Design review of a minibinder against a pseudouridine synthase

The starting design was a 65-residue minibinder that laid two helices and their connecting loop against a pseudouridine synthase from Gammaproteobacteria. All structures and binding effects described here came from computation, not experiment.

Target sequence: AGQEMSKTYHAIVRGWREEAGELDYALKVELDKIADKFASQEKEAQDAITLYKPLAKVEVPYSTGKFPTTRYGLMELKPKTGRKHQLRRHMAHLRHPIVGDTTHGDGKHNKLFREEFDAPRLLLHASELRFVHPYTQQEVVIRA

Starting binder sequence: SKLIAFLLIKLFGSLRGARRWVEADIGLLRDKIRRGDDTPEVRRELREAEEVLEEIRKEERRRRQ

A model of the two together, with the target as the first chain:
Amino acid sequence: AGQEMSKTYHAIVRGWREEAGELDYALKVELDKIADKFASQEKEAQDAITLYKPLAKVEVPYSTGKFPTTRYGLMELKPKTGRKHQLRRHMAHLRHPIVGDTTHGDGKHNKLFREEFDAPRLLLHASELRFVHPYTQQEVVIRA
Amino acid sequence: SKLIAFLLIKLFGSLRGARRWVEADIGLLRDKIRRGDDTPEVRRELREAEEVLEEIRKEERRRRQ
């Protein structure tokens, strides 16, 4: 039953995760303008919930530091709240930062994807998993 | 499979990038087999990656026409 109309995203993240899960972790308002005087008092964290599901594990023979290979995962992400940069922040909290993220990610992995895999961008894609009718077999997405 | 290939193409924003990434994965899996890590799981992963690569290459051919 494709009754779920929630927004669905897909991402390439650093590292492998074996099980699907739910992260319920409140997020504070990001203070990207640190000069804001009231930023030092930090606003209260707001509820934030993201469902995540690993879809594929990949390992590539490129080193970005201490290991001769690097592990990445393809993840399905469903935010149940809409906080600023929620998916990027939640995945970084789980220690699986999204590739291409210049704030929460790792520049060596971003450089690798830019230079070797023609991907100079945040590897996060919104795909509206609108109701998927069985006869179309689900290649759901759709919008891109 | 087709879904995974589609997602990778969208994420990478290019057929070339998605293809190269899957090819890198396949290369490492084949290396594992050559070095003795030849298990049913590794072989299944290799077959799945090869299927994804074929779907990407089909799309490459389609767009050239």

On the binder's first helix, Leu7 and Leu11 lay against the target's strands around His10, while Phe12 met target Phe113, Phe117 and Ala119. On the second, Trp21, Ala24 and Leu28 covered a largely nonpolar surface including target Val58, Val60 and Phe117. Binder Ser14, Arg20 and Lys32 made polar links to target Asp118, Glu116 and Glu59, respectively. Each variant was compared with its parent, the best design up to that point.

Bearing G17W, the binder was predicted to bind far less strongly. Gly17, on the second helix, had only grazed target Phe117 and Asp118, and the variant could not be placed reliably. There was probably no room for an indole where the helix passed so close.

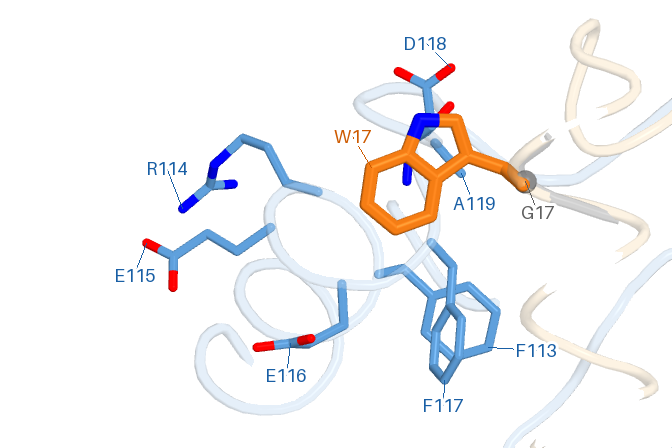
G17W overlaid on the parent's pose near target Phe117 and Asp118, with the old side chain gray, the new one orange and target residues blue. In every panel, a dashed line is a polar contact in that particular model; some don't hold up in repeat predictions, and the text doesn't count them.

L28F likely disfavored complex formation. Leu28 had rested on target Glu59, Val60, Pro61 and Thr69, but the rigid ring kept only Glu59 and Thr69. The binder's Ser14 hydrogen bond and Lys32 salt bridge also vanished, suggesting that the ring disturbed its seating.

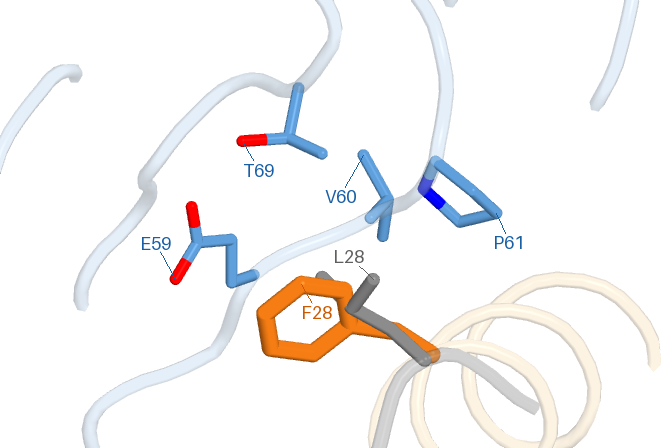
L28F beside target Glu59, Val60, Pro61 and Thr69.

L7F/D25E sent predicted binding far below the parent's. Leu7 had touched target His10, and Asp25 had met Val58 and hydrogen-bonded to the Glu59 backbone. Both replacements were larger, but with no dependable pose, their effects could not be separated.

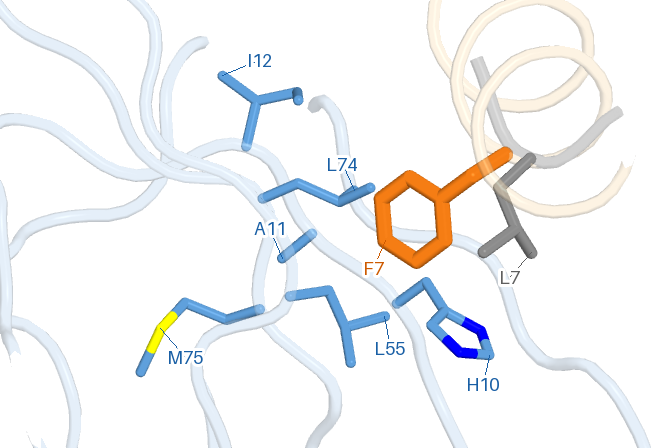
L7F overlaid on the parent's pose near target His10, Leu55 and Leu74.

For variant L11F/L28A, computed affinity fell sharply. Leu11 had nestled among target His10, Ala11, Ile12, Leu123, Leu124 and His125, and no trustworthy complex emerged after the edits. Crowding there, lost packing at binder position 28, or both could have been responsible.

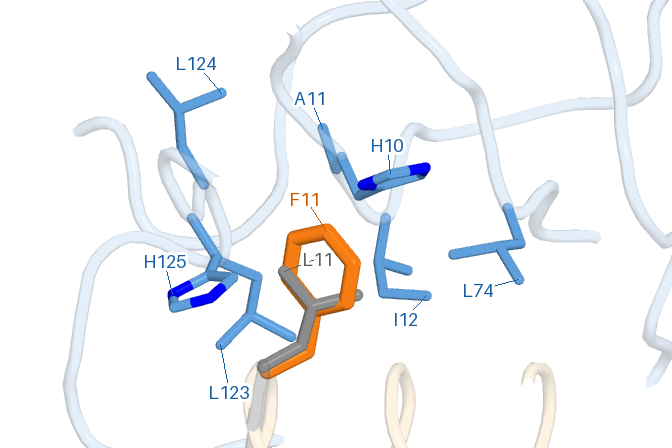
L11F overlaid on the parent's pose among target His10, Ile12, Leu123 and His125.

L7I/F12Y strongly disfavored binding in the model and left the pose uncertain. Isoleucine moved a branch nearer the backbone opposite target His10, while tyrosine brought a hydroxyl to the nonpolar patch at target Phe113, Phe117 and Ala119. Either might have fitted poorly.

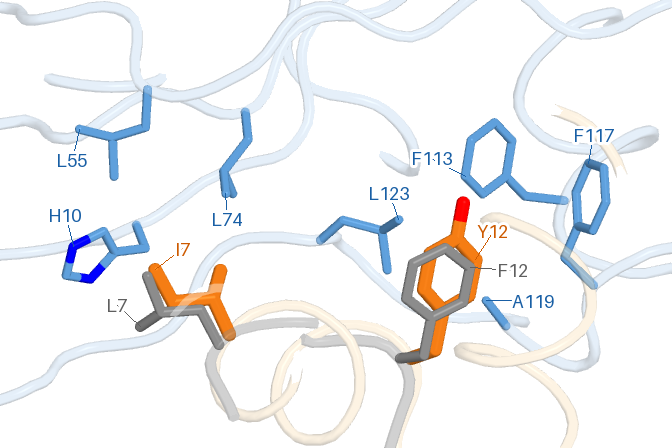
L7I/F12Y overlaid on the parent's pose near target His10, Phe113 and Phe117.

With L11G, the binder was expected to bind much more weakly, and it found no convincing position. Glycine removed the side chain that had filled the space by target Ile12 and Leu123, and may also have loosened the helix.

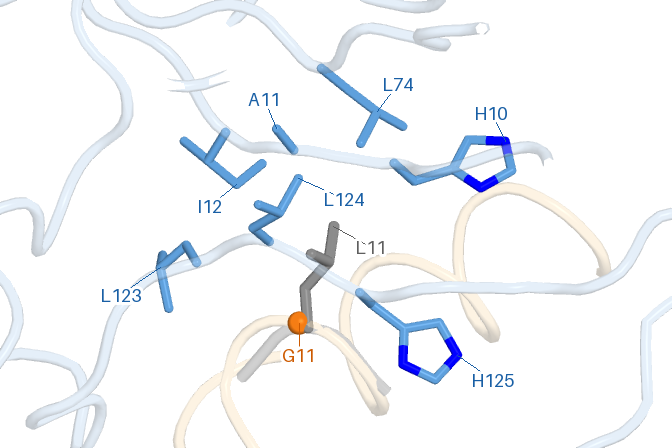
L11G overlaid on the parent's pose near target Ile12 and Leu123.

L7F alone likely disfavored complex formation heavily, again without a reliable pose. The ring apparently could not replace leucine against target His10. This edit was enough to account for the L7F/D25E result, leaving the effect of Glu25 unknown.

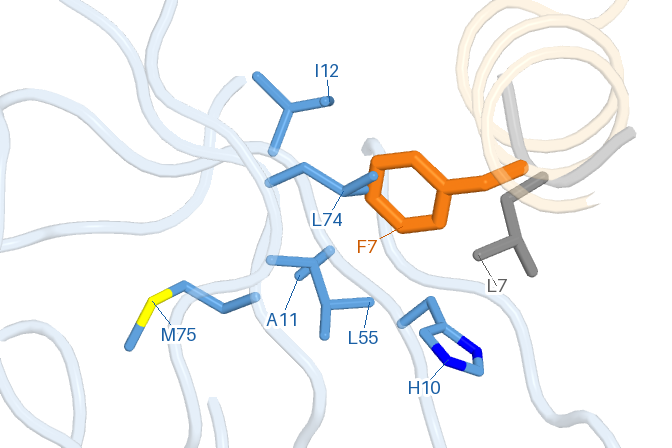
L7F overlaid on the parent's pose near target His10, Ala11 and Leu74.

G17A lowered predicted binding. Alanine still brushed target Phe117, but binder Phe12 lost that residue, Ser14 lost its hydrogen bond to Asp118, and Arg20 lost its salt bridge to Glu116. Even a methyl group seemed to push the partners apart here.

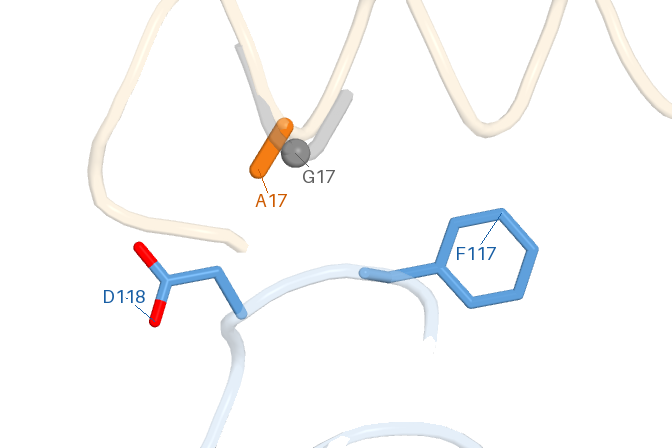
G17A beside target Phe117 and Asp118.

Variant A24V had far lower computed affinity than the parent, with no credible pose. Ala24 had sat against target Val60 and Phe117. Valine branches right beside the backbone, which may have suited neither that gap nor the helix.

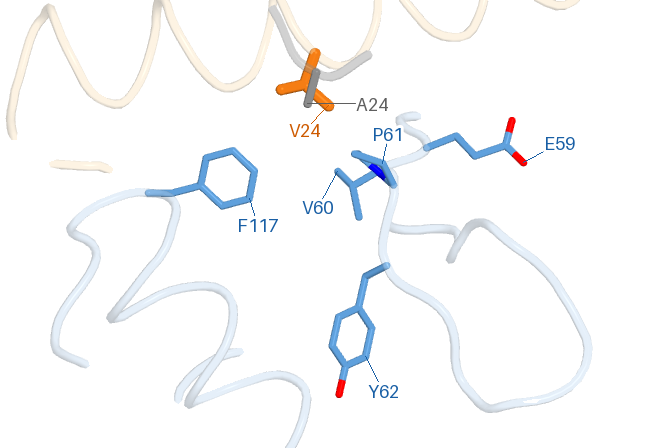
A24V near target Val60, Pro61 and Phe117.

L7V/R20Q was predicted to disfavor binding greatly, and the binder adopted a different pose. Val7 met target Tyr72 instead of His10. Gln20, lacking the charge that had paired arginine with target Glu116, merely skimmed Phe131. Neither edit could be singled out as the cause.

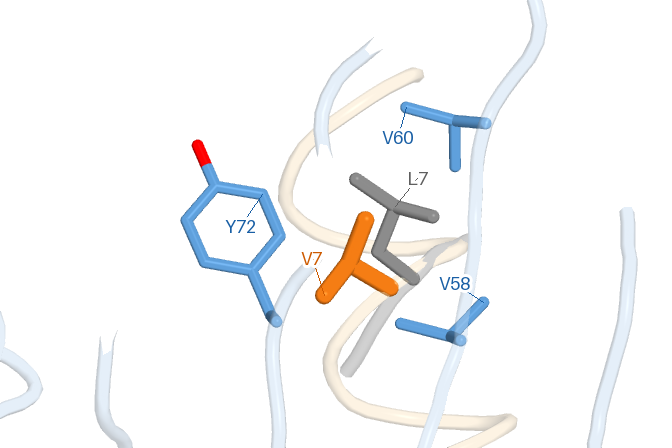
L7V near target Val58, Val60 and Tyr72, with the parent overlaid on the variant's pose.

Bearing K10W/D25Q, the binder was predicted to bind more strongly, and this variant became the parent. Trp10 kept lysine's contact with target His125 and reached Ala144, while binder Phe12 gained Leu123. Gln25 stayed on target Val58 but gave up the hydrogen bond to the Glu59 backbone. Removing a negative charge near Glu59 may have helped, though neither edit was tested alone.

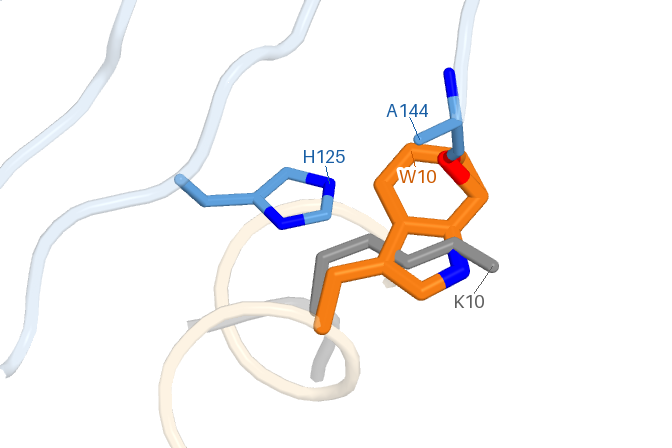
K10W beside target His125 and Ala144.

W21F likely favored complex formation, and it was carried forward. The smaller ring let go of target Ile12 but retained Val58, Val60, Tyr72, Phe113 and Phe117. Binder Leu7 gained target Leu74, and Phe12 traded contacts with Ile12 and Leu123 for a backbone hydrogen bond to Arg121. Phenylalanine perhaps filled the aromatic pocket while letting the first helix settle better.

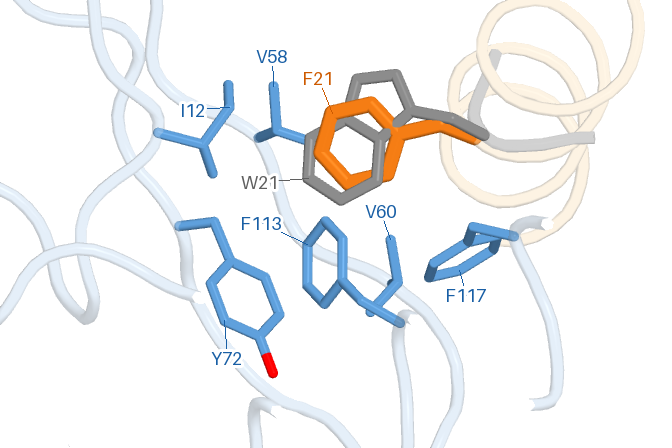
W21F among target Ile12, Val58, Val60, Tyr72, Phe113 and Phe117.

L28Q left predicted binding about level, and it was not kept. Glutamine held target Glu59, Val60 and Pro61 but not Thr69, and the new Leu7 contact and Phe12 hydrogen bond disappeared. This site apparently accepted a flexible polar side chain more readily than a ring.

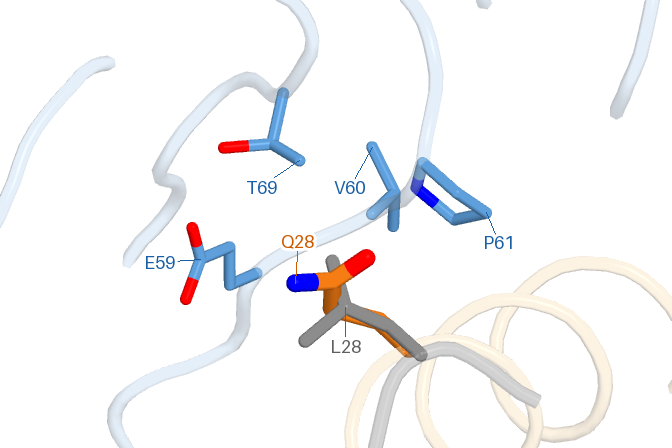
L28Q beside target Glu59, Val60, Pro61 and Thr69.

For variant K2L/F21V, computed affinity decreased. Binder position 2 made no lasting contact with either side chain. Val21 reached only target Phe117, abandoning Val58, Val60, Tyr72 and Phe113, so an underfilled pocket was the likelier cause.

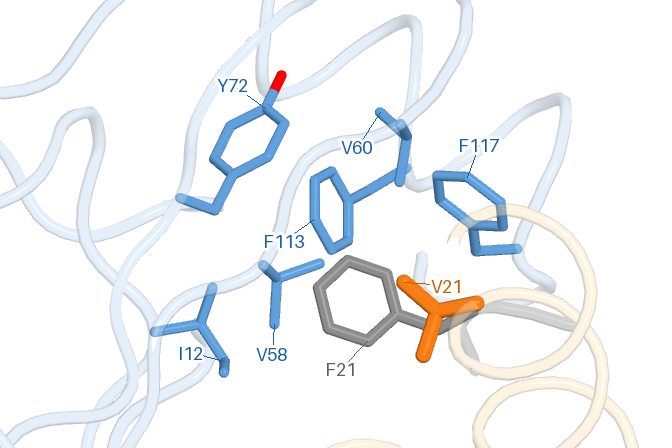
F21V among target Val58, Val60, Tyr72, Phe113 and Phe117.

K2M had an essentially neutral influence on modelled binding and was not retained. Like lysine, methionine at the start of the first helix never settled on the target. This supported attributing the previous decline to Val21.

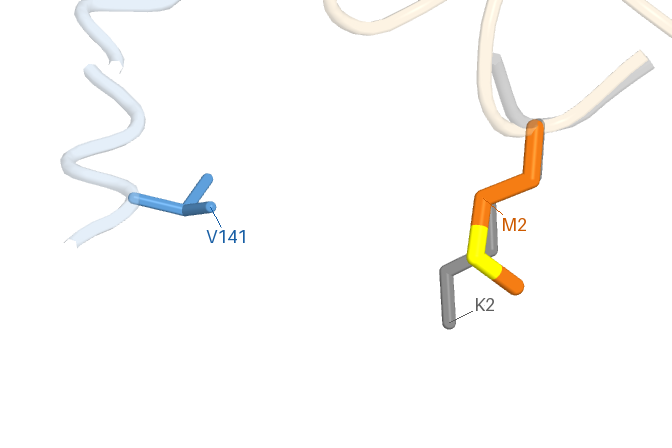
K2M with target Val141.

Carrying W10K/L11T, the binder was expected to bind more strongly, and it replaced the parent. The restored Lys10 touched target His125 and Ala144, so tryptophan was not needed to reach either. Thr11 kept target Ala11, Ile12 and Leu123 while releasing His10, Leu124 and His125. Binder Phe12 regained Ile12 and Leu123 but lost Phe117. The compact threonine may have made room for that shift, though the gain belonged to the pair.

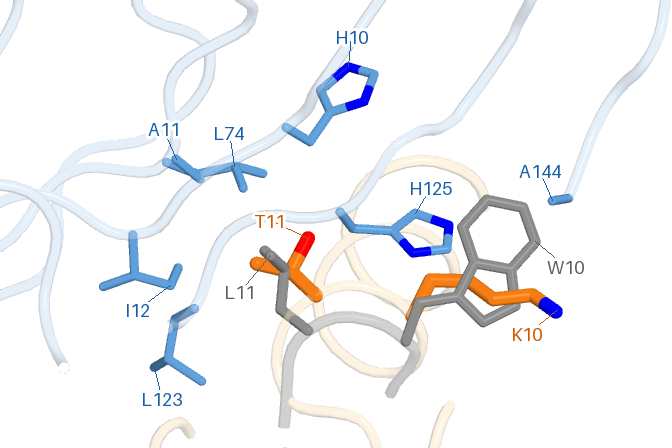
W10K/L11T near target Ala11, Ile12, Leu123, His125 and Ala144.

T11A/A24F likely disfavored complex formation. Alanine at binder position 11 only skimmed the site threonine had occupied, and Lys10 lost target Ala144. Phe24 added target Pro61 and Glu116 to Val60 and Phe117, and binder Phe12 recovered Phe117. Position 24 could thus house a ring, but the added contacts brought no net benefit, perhaps because position 11 was underfilled.

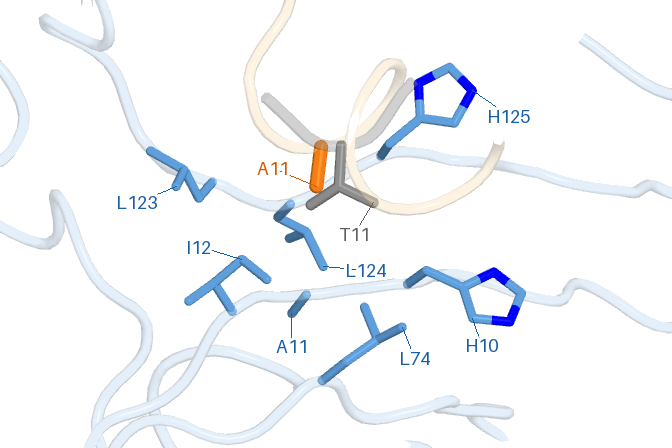
T11A near target His10, Ile12, Leu123 and His125.

G13F/S14Y, in the binder's loop, drove predicted binding far down. Gly13 had just grazed target Arg121, whereas Phe13 occupied Ile12, Phe113, Phe117 and Ala119, much of the patch Phe12 had used. Binder Phe12 now met target His10 and Ala11, Lys10 lost its partners, and Tyr14 lacked serine's hydrogen bond to Asp118. The bulkier loop appeared to displace the first helix.

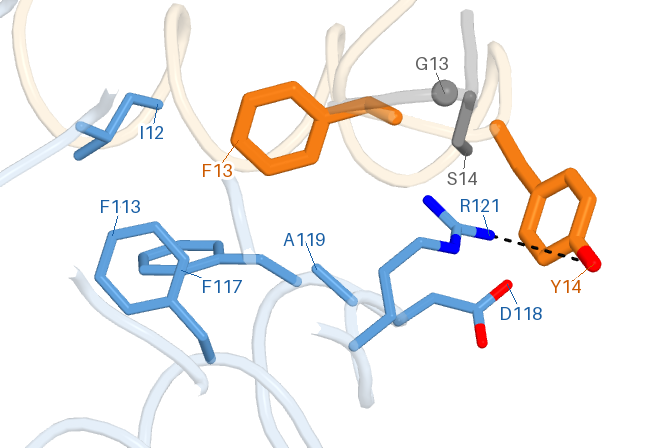
G13F/S14Y near target Phe113, Phe117, Asp118 and Arg121.

Variant T11W showed a large drop in computed affinity. The indole spread beyond threonine's partners to target His10, Leu74, Leu124 and His125, and the residue formed a backbone hydrogen bond to Arg121. However, binder Phe12 lost Ile12 and Leu123, Lys10 lost Ala144, and Leu3, Phe6 and Leu7 made new contacts. The first helix seemed to have shifted into a poorer fit to accommodate the ring.

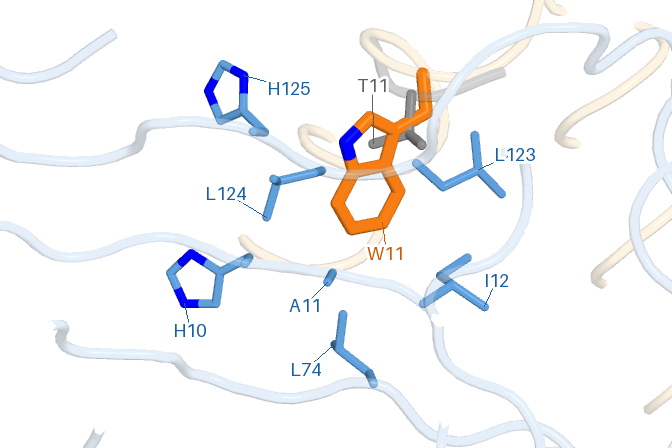
T11W among target His10, Ile12, Leu74 and Leu123, with the parent overlaid on the variant's pose.

The best design overall was the W10K/L11T variant, which differed from the start by L11T/W21F/D25Q. It was predicted to bind far better than the starting design, with a confidently modelled interface.

Final binder sequence: SKLIAFLLIKTFGSLRGARRFVEAQIGLLRDKIRRGDDTPEVRRELREAEEVLEEIRKEERRRRQ

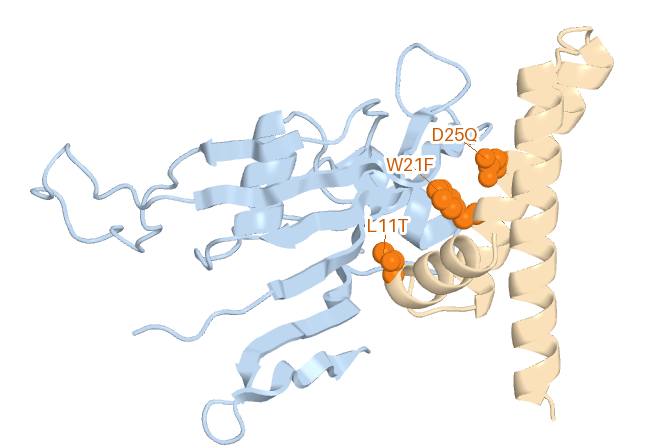
The final complex, with the target pale blue, the binder pale orange and side chains that differ from the start as orange spheres.

For this target, the predictions favored well-fitted side chains over added bulk. The pocket lined by target Val58, Val60, Tyr72, Phe113 and Phe117 preferred phenylalanine at binder position 21, with tryptophan poorer and valine apparently too small. The neighboring patch at target Ile12 and Leu123 suited Phe12 alongside a modest side chain at position 11, where threonine featured in the best design and variants with glycine, alanine or a ring fell back. Binder Ile4, Leu7 and Leu8 covered target Leu74, and every variant that replaced Leu7 fared far worse.

The predictions also favored keeping binder Gly17 and Ala24 against target Phe117, the small loop residues Gly13 and Ser14, Gln25 on target Val58, and leucine or glutamine at position 28. Ser14, Arg20 and Lys32 supplied the polar links to the target's acidic residues, while position 2 offered no evident gain. The changes to avoid were enlarging position 17, valine at 24, and aromatic rings at 7, 11, 28 or in the loop.